Researcher: How can a small helical binder grip a surface where exposed hydrophobic side chains, backbone groups and charges lie close together? That is the problem posed by this redoxin domain-containing protein from a Thermoleophilia bacterium.

The target sequence: MALTVGDKAPDFTLKSNAQEEVTLSQELTKGPVVLAFFPLAFSGVCTKQFTDMGRDVDAWSENGARVFGVSVDHAYSLDAFAKSVGAEGITFLSDFQPRGEVAKKYGVFLDGPGITTRAMFVIDQGGKITHAEAMDAPPDMPDVEAARAAACAL

The starting binder, 65 residues long: SEEEEELERDIRFFEEQLAEVEEKLEEVERDPEKGEALAAAVREAIRHFREVLRRLRRRRAAAAQ

In silico complex, binder last:
């Protein structure tokens, strides 16, 4: 079951596309966090989402919020993806090993296909989820603008 | 059934995405300025899409029983 507004965001440490470890609780000391879970890098749908979000990264960070994209891809694949779509202002996190461990904690892992669904979470500095939308199926898109509004309202 | 219809929709979606990524690989491999790191990443993406399709197709076969 996907986490909802009011839940405590599970902590995690994942390797980024820059081959650095990112720990959610440490990032929350710096500002709110936006997590954008997605199924697989280089799909057309993911490409458009992150091209658009990368272009508008400053709008997401008006309150110091930092945007992370999370998928089961290898970190090196995520780095190539970020560069190919011009989303270098977004940090991508590899939920590859153990496969989907963080996605499972957030309730957005699809065991059948072995990937994450598309989901948006906004997390305040106290570690509470203030916006949550998780799609039931891989083709479905979350309301990215609603997540941005929630991040800006913090 | 609803499950079978959803599986067919998802399979078609990922088949379409895979075809697009395979075409991207061809473009990347043809352009020496794109670099091997991008080509390797696109090859890995193709492997992931194929694994997703294998899993969905197995579920479709099971649901048809």
């Amino acid at each position: 079951m996907a986490l909802t507004v009011g839940d405590k965001a599970p902590d995690f440490t994942l390797k980024s596309n820059a081959q650095e470890e990112v720990t959610l609780s440490q990032e929350l000391t710096k500002g709110p966090v936006v997590l954008a879970f997605f199924p697989l890098a280089f799909s057309g749908v993911c490409t458009k989402q992150f091209t658009d979000m990368g272009r508008d990264v400053d709008a997401w960070s008006e309150n110091g919020a930092r945007v992370f994209g999370v998928s089961v891809d290898h970190a090196y694949s995520l780095d190539a993806f970020a560069k190919s779509v011009g989303a270098e202002g977004i940090t991508f996190l590899s939920d590859f090993q153990p496969r989907g461990e963080v996605a499972k904690k957030y309730g957005v892992f699809l065991d059948g296909p072995g990937i994450t669904t598309r989901a948006m979470f906004v997390i305040d500095q106290g570690g509470k989820i203030t916006h949550a939308e998780a799609m039931d199926a891989p083709p479905d898109m979350p309301d990215v603008e609603a997540a941005r509004a929630a991040a800006c309202a913090l | 059934s609803e499950e079978e219809e959803e599986l067919e929709r998802d399979i078609r979606f990922f088949e379409e995405q895979l075809a697009e990524v395979e075409e991207k690989l061809e473009e990347v491999e043809r352009d020496p300025e794109k670099g091997e790191a991008l080509a390797a990443a696109v090859r890995e993406a193709i492997r992931h899409f194929r694994e997703v399709l294998r899993r969905l197709r197995r579920r479709r076969a099971a649901a048809a029983q």

Modeller: All structures and changes in binding here come from computation, not measurement. Each round alters the binder and compares it with the current lead.

Researcher: Imagine p.Asp10Trp with p.Ala40Arg. Asp10, on the first helix, touches target Pro138; Ala40, on the second, has no steady contact. How does affinity compare?

Modeller: Predicted affinity is higher, making this the current lead. Trp10 reaches target Leu110, Pro113, Ala137 and Pro138, while Arg40 has no steady partner. The broad ring probably suits this nonpolar patch, though neither substitution is tested alone.

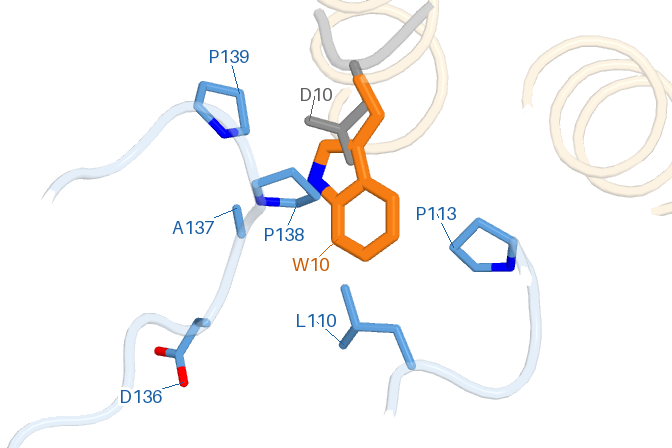
The binder's p.Asp10Trp beside target Leu110, Pro113 and Pro138, with the old side chain gray, the new orange and the target blue. Throughout, dashed lines are the polar contacts of just the one model drawn; some don't hold up in repeat predictions, and the text doesn't count them.

Researcher: True or false: p.Leu38Phe with p.Val52Ile strengthens binding. The old residues contact target Phe42 and Ile115, respectively.

Modeller: False; predicted binding is far weaker. Phe38 adds target Ala80 and Ser84, and Ile52 adds target Leu40. Extra contacts need not mean a better fit.

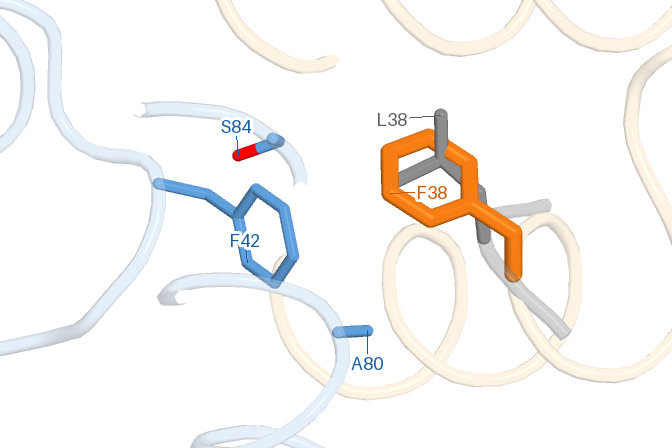
p.Leu38Phe beside target Phe42, Ala80 and Ser84.

Researcher: What happens with p.Val52Leu alone, where valine rests on target Ile115?

Modeller: Predicted binding deteriorates. Leu52 adds target Pro113, but binder Arg55 loses target Gly112. The larger side chain may crowd this loop.

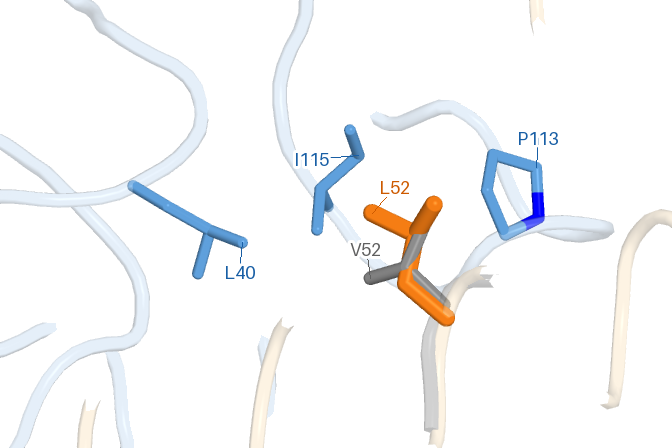
p.Val52Leu beside target Leu40, Pro113 and Ile115.

Researcher: Consider p.Phe14Gln with p.Ala45Lys. Phe14 covers target Ile115 and Pro138, and Ala45 meets target Phe42.

Modeller: Predicted affinity is far lower, with no reliable docking arrangement. Losing an aromatic ring or forcing lysine into a tight nonpolar space could each be responsible.

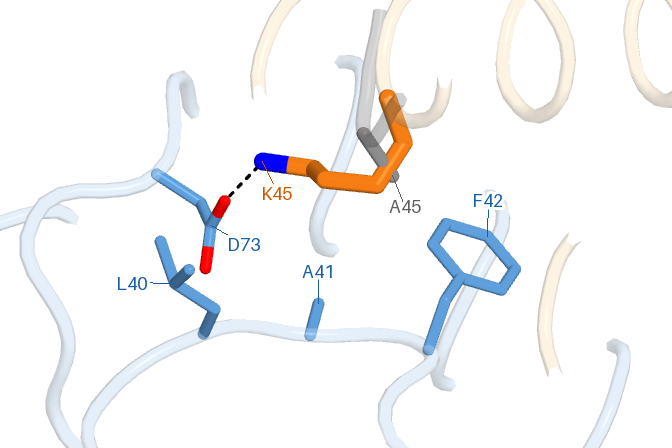
p.Ala45Lys beside target Leu40, Phe42 and Asp73.

Researcher: Does p.Trp10Tyr with p.Gln17Asn strengthen binding? Trp10 spans its nonpolar patch; Gln17 touches target Ser43 and hydrogen-bonds to the target's Gly44 backbone.

Modeller: No, predicted binding weakens greatly. Tyr10 keeps only target Ala137 and Pro138, Asn17 hardly reaches its partners, and binder Phe13 loses target Val45. Both replacements seem too short.

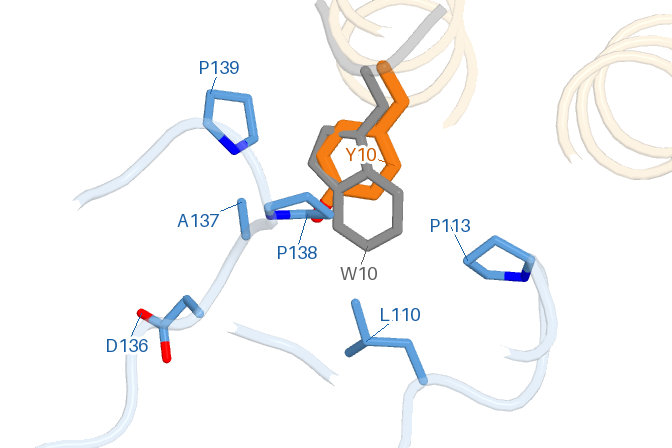
p.Trp10Tyr beside target Leu110, Pro113, Ala137 and Pro138.

Researcher: What follows from p.Ala41Glu with p.Val42Phe? Both original residues lie against target Phe42.

Modeller: Predicted binding deteriorates sharply, and the binder's placement becomes uncertain. Added charge or bulk may leave the target's ring no room to nestle.

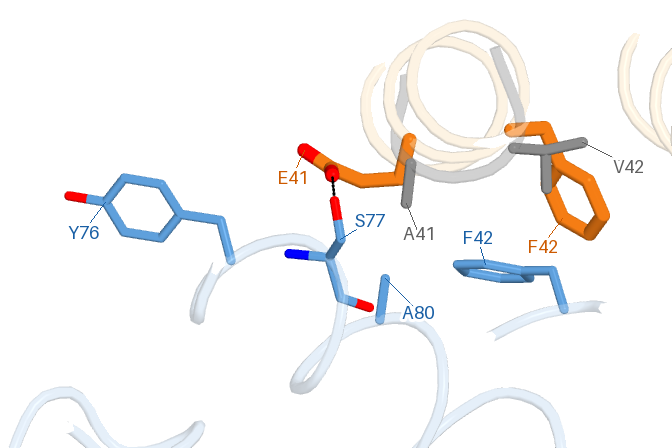
p.Ala41Glu and p.Val42Phe beside target Phe42, Tyr76 and Ser77.

Researcher: Picture p.Phe49Leu with p.Leu56Glu. Phe49 contacts target Leu40 and Ser43, and Leu56 contacts target Pro113.

Modeller: Computed affinity is much lower. Leu49 keeps only Leu40, Glu56 stays on Pro113, and binder His48 loses its hydrogen bond to target Asp73. Losing the ring or putting charge against proline could explain it.

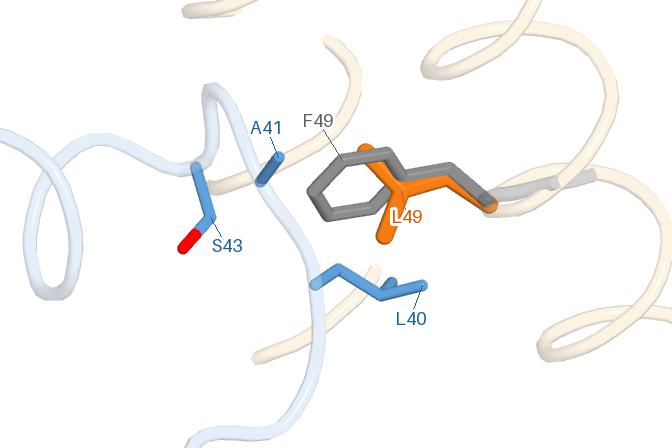
p.Phe49Leu beside target Leu40, Ala41 and Ser43.

Researcher: True or false: pairing p.Phe49Leu with p.Phe13Leu helps. Phe49 has those same partners, and Phe13 touches target Val45, Pro138 and Pro139.

Modeller: False; modelled binding is far weaker, with no dependable placement. Leucine preserves hydrophobicity, so the rings' size or flatness probably matters at one or both positions.

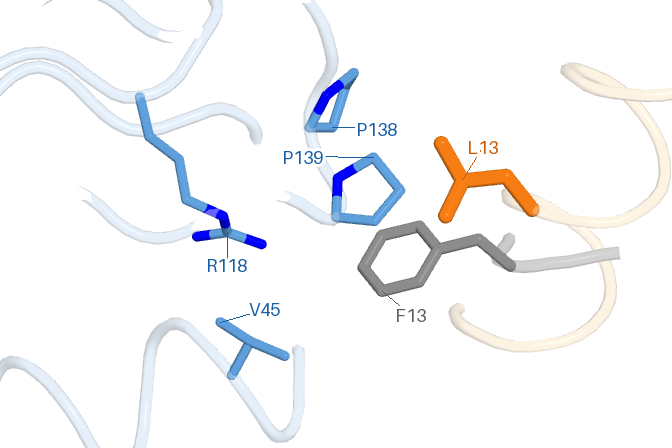
p.Phe13Leu beside target Val45, Pro138 and Pro139.

Researcher: What happens with p.Arg55Gln and p.Arg59Gln? Both arginines touch target Gly112, and Arg55 also meets target Pro113.

Modeller: Predicted binding stays level, and the current lead stands. Gln55 only grazes that loop, while Gln59 retains Gly112. Neither positive charge appears essential.

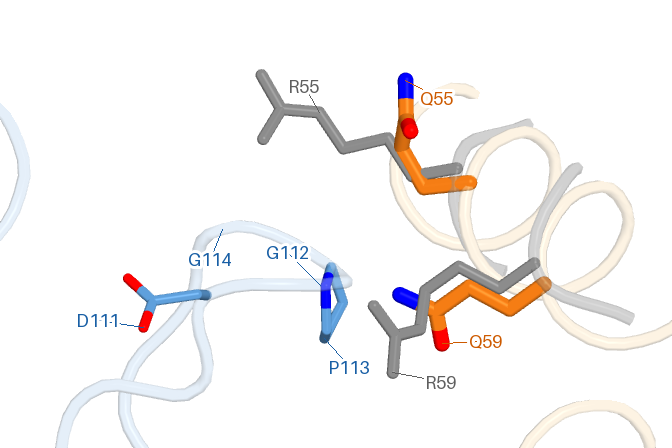
p.Arg55Gln and p.Arg59Gln beside target Gly112 and Pro113.

Researcher: Suppose we make p.Ala45Ile and p.Leu56Met, whose present partners are target Phe42 and Pro113, respectively.

Modeller: Predicted affinity is far lower, without a convincing bound arrangement. Both enlargements of binder Ala45 accompany this result, suggesting limited space, although each has a companion substitution.

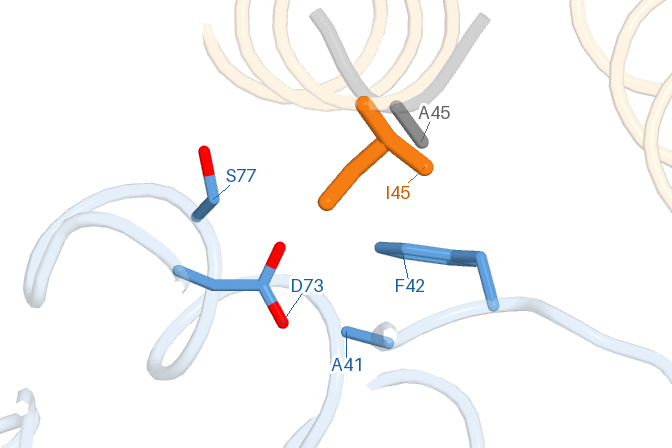
p.Ala45Ile beside target Ala41, Phe42 and Asp73.

Researcher: Is binding stronger with p.Phe13Trp and p.Glu44Asp? Phe13 sits on target Val45, Pro138 and Pro139; Glu44 brushes target His74 and Ser77.

Modeller: No, it is predicted to weaken. Trp13 keeps all those partners, and Asp44 hydrogen-bonds to target Tyr76. The contacts don't explain the decline.

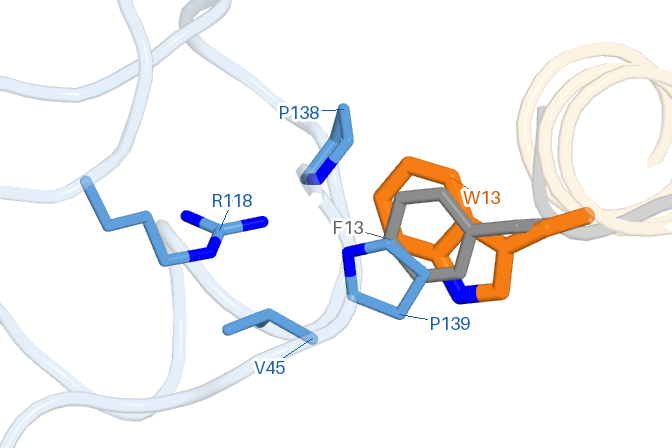
p.Phe13Trp beside target Val45, Pro138 and Pro139.

Researcher: What does p.His48Met do? The histidine touches target Leu40 and Val72 and hydrogen-bonds to target Asp73 and Arg99.

Modeller: Predicted binding improves, and this becomes the current lead. Met48 keeps both nonpolar partners without the hydrogen bonds, even as binder Arg55 approaches the like-charged target Arg99. Flexible methionine may fit better and cost less to strip of water.

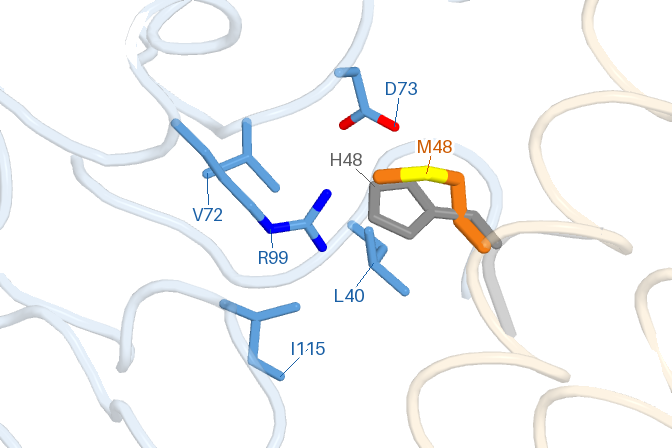
p.His48Met beside target Leu40, Val72, Asp73 and Arg99.

Researcher: Imagine p.Phe13Trp with p.Phe49Asp. The first ring covers target Val45, Pro138 and Pro139, the second target Leu40 and Ser43.

Modeller: Expected affinity is much lower. Trp13 loses Val45, Asp49 scarcely reaches Leu40, and binder Trp10 loses target Leu110. A short carboxylate probably suits this hydrophobic spot poorly.

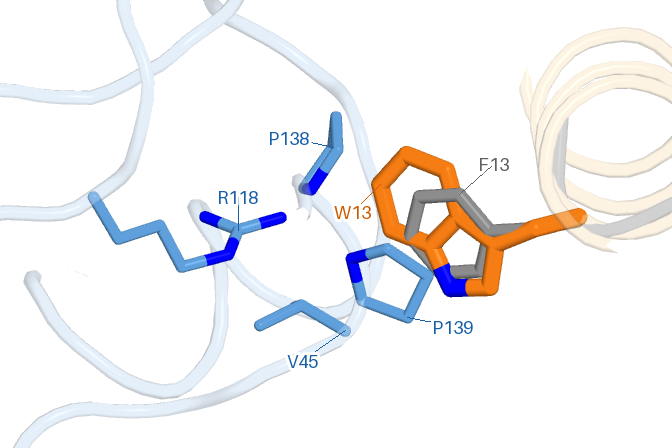
p.Phe13Trp beside target Val45, Pro138 and Pro139.

Researcher: True or false: p.Glu44Leu with p.Met48Trp strengthens binding. Glu44 now contacts target His74, and Met48 target Leu40 and Val72.

Modeller: False; predicted binding weakens. Leu44 just skims target Ser77, while Trp48 trades Val72 for target Phe96 and Arg99. The ring may be too bulky for methionine's place.

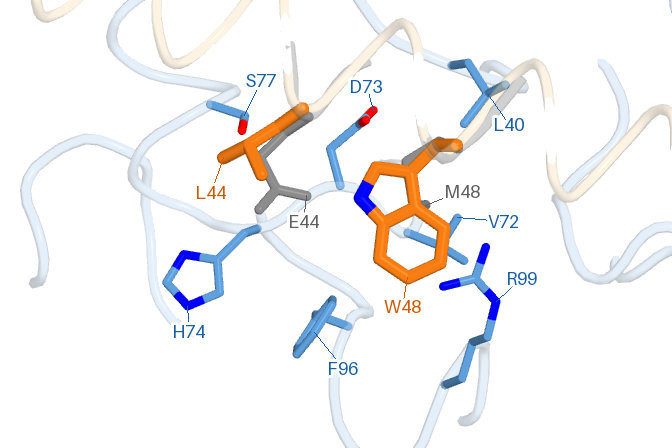
p.Met48Trp and p.Glu44Leu beside target Leu40, Val72, His74 and Phe96.

Researcher: What happens with p.Arg9Tyr and p.Arg55Ile? Arg9 grazes target Ala137, Pro139 and Asp140; Arg55 touches target Gly112 and Pro113, near target Arg99.

Modeller: Modelled binding deteriorates. Tyr9 rests on Pro139 and hydrogen-bonds to Asp140, Ile55 keeps only Pro113, and binder Met48 loses target Val72. Shifted packing may outweigh any relief from charge repulsion.

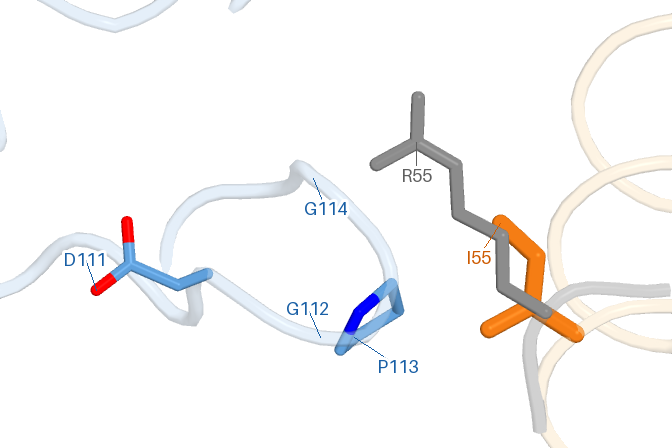
p.Arg55Ile beside target Gly112 and Pro113.

Researcher: How does p.Val21Ala with p.Met48Ile compare? Val21 contacts target Phe42, and Met48 target Leu40 and Val72.

Modeller: Predicted affinity is far lower. Ala21 has no steady contact and Ile48 retains only Leu40, so lost nonpolar packing is a plausible cause.

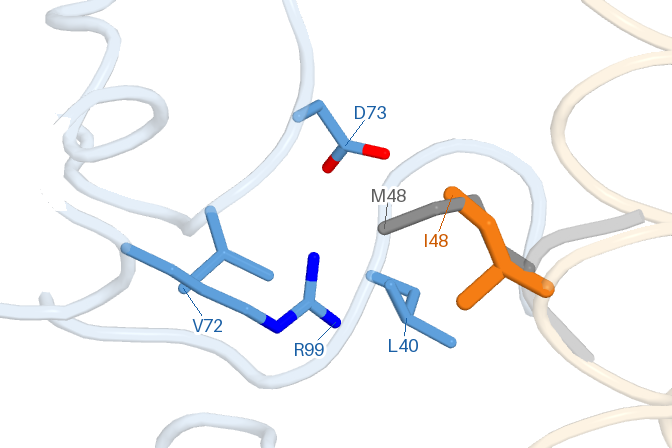
p.Met48Ile beside target Leu40 and Val72.

Researcher: Does p.Gln17Glu with p.Ile46Val strengthen binding? Gln17 meets target Ser43 and hydrogen-bonds to the target's Gly44 backbone; Ile46 has no steady contact.

Modeller: Yes, predicted binding improves, giving a new current lead. Glu17 keeps the backbone bond and adds a hydrogen bond to Ser43, while Val46 still lacks a partner. A carboxylate with glutamine's reach plausibly helps, though its effect isn't isolated.

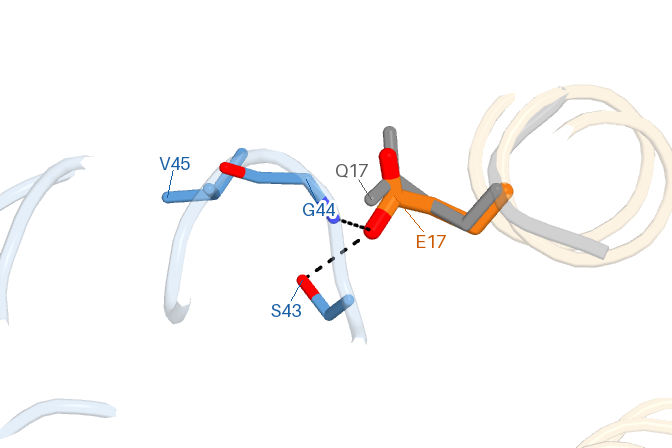
p.Gln17Glu beside target Ser43, Gly44 and Val45.

Researcher: What happens with p.Asp31Asn and p.Phe49His? Asp31, in the binder's loop, has no steady contact; Phe49 touches target Leu40 and Ser43.

Modeller: Predicted binding stays level, so neither is kept. Asn31 gains no partner, and His49 retains only Leu40. Leu49 also lost Ser43, so histidine's flat ring may be what makes it tolerable.

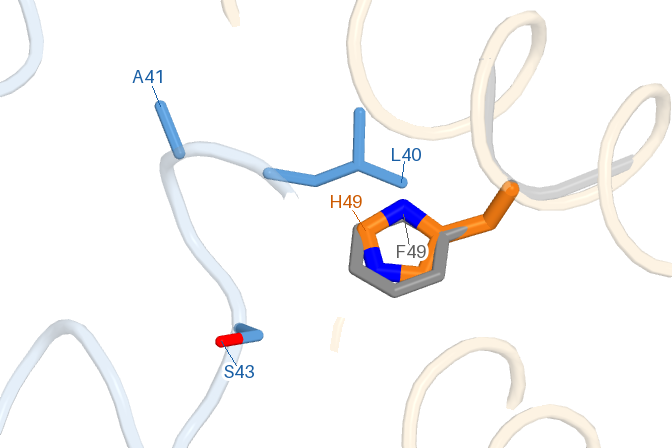
p.Phe49His beside target Leu40, Ala41 and Ser43.

Researcher: Imagine p.Phe49His with p.Glu4Val instead. Phe49 has the same partners, and Glu4 has no steady one.

Modeller: Predicted affinity is comparable, leaving the current lead in place. Val4 makes no lasting contact and His49 again rests on target Leu40, supporting the idea that another ring can serve here.

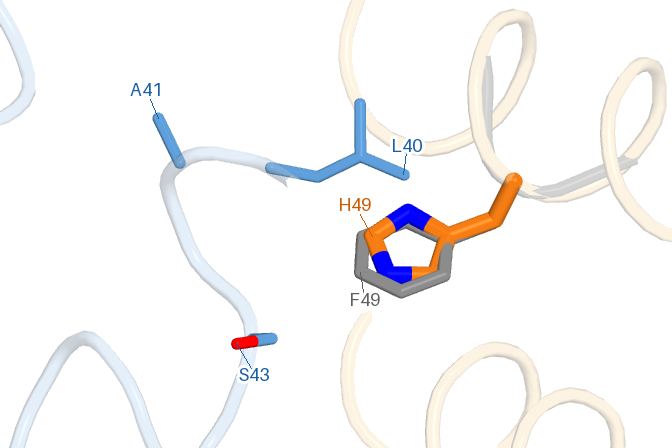
p.Phe49His beside target Leu40, Ala41 and Ser43.

Researcher: Which design is best overall?

Modeller: The one carrying p.Asp10Trp, p.Gln17Glu, p.Ala40Arg, p.Ile46Val and p.His48Met, predicted to bind far better than the start. In its confidently modelled interface, Arg40 touches target Tyr76, and Arg9 forms a salt bridge with target Asp140.

Its sequence: SEEEEELERWIRFFEEELAEVEEKLEEVERDPEKGEALARAVREAVRMFREVLRRLRRRRAAAAQ

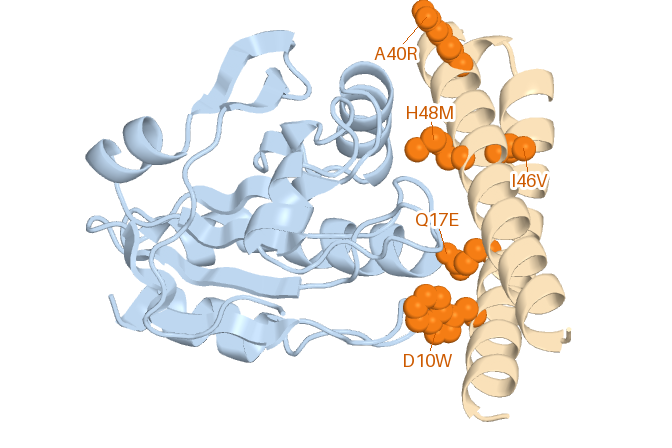
The whole complex, with the target pale blue, the binder pale orange and side chains that differ from the start as orange spheres.

Researcher: What does this target want from a binder?

Modeller: The predictions favor aromatics at binder positions 10, 13 and 14, covering the patch around target Pro138, and glutamate at 17, accepting hydrogen bonds from target Ser43 and the Gly44 backbone. Around target Phe42, they favor the binder's Leu38, Val42 and small Ala41 and Ala45. Target Leu40 suits flexible methionine at binder position 48 and a flat ring at 49, while target Ile115 suits compact valine at 52. Binder positions 55 and 59 tolerate glutamine.

Most of these preferences rest on paired substitutions, so they remain inferences. They argue against adding bulk around target Phe42, placing charge on nonpolar patches, shortening side chains that only just reach, and assuming that an extra contact or hydrogen bond always helps.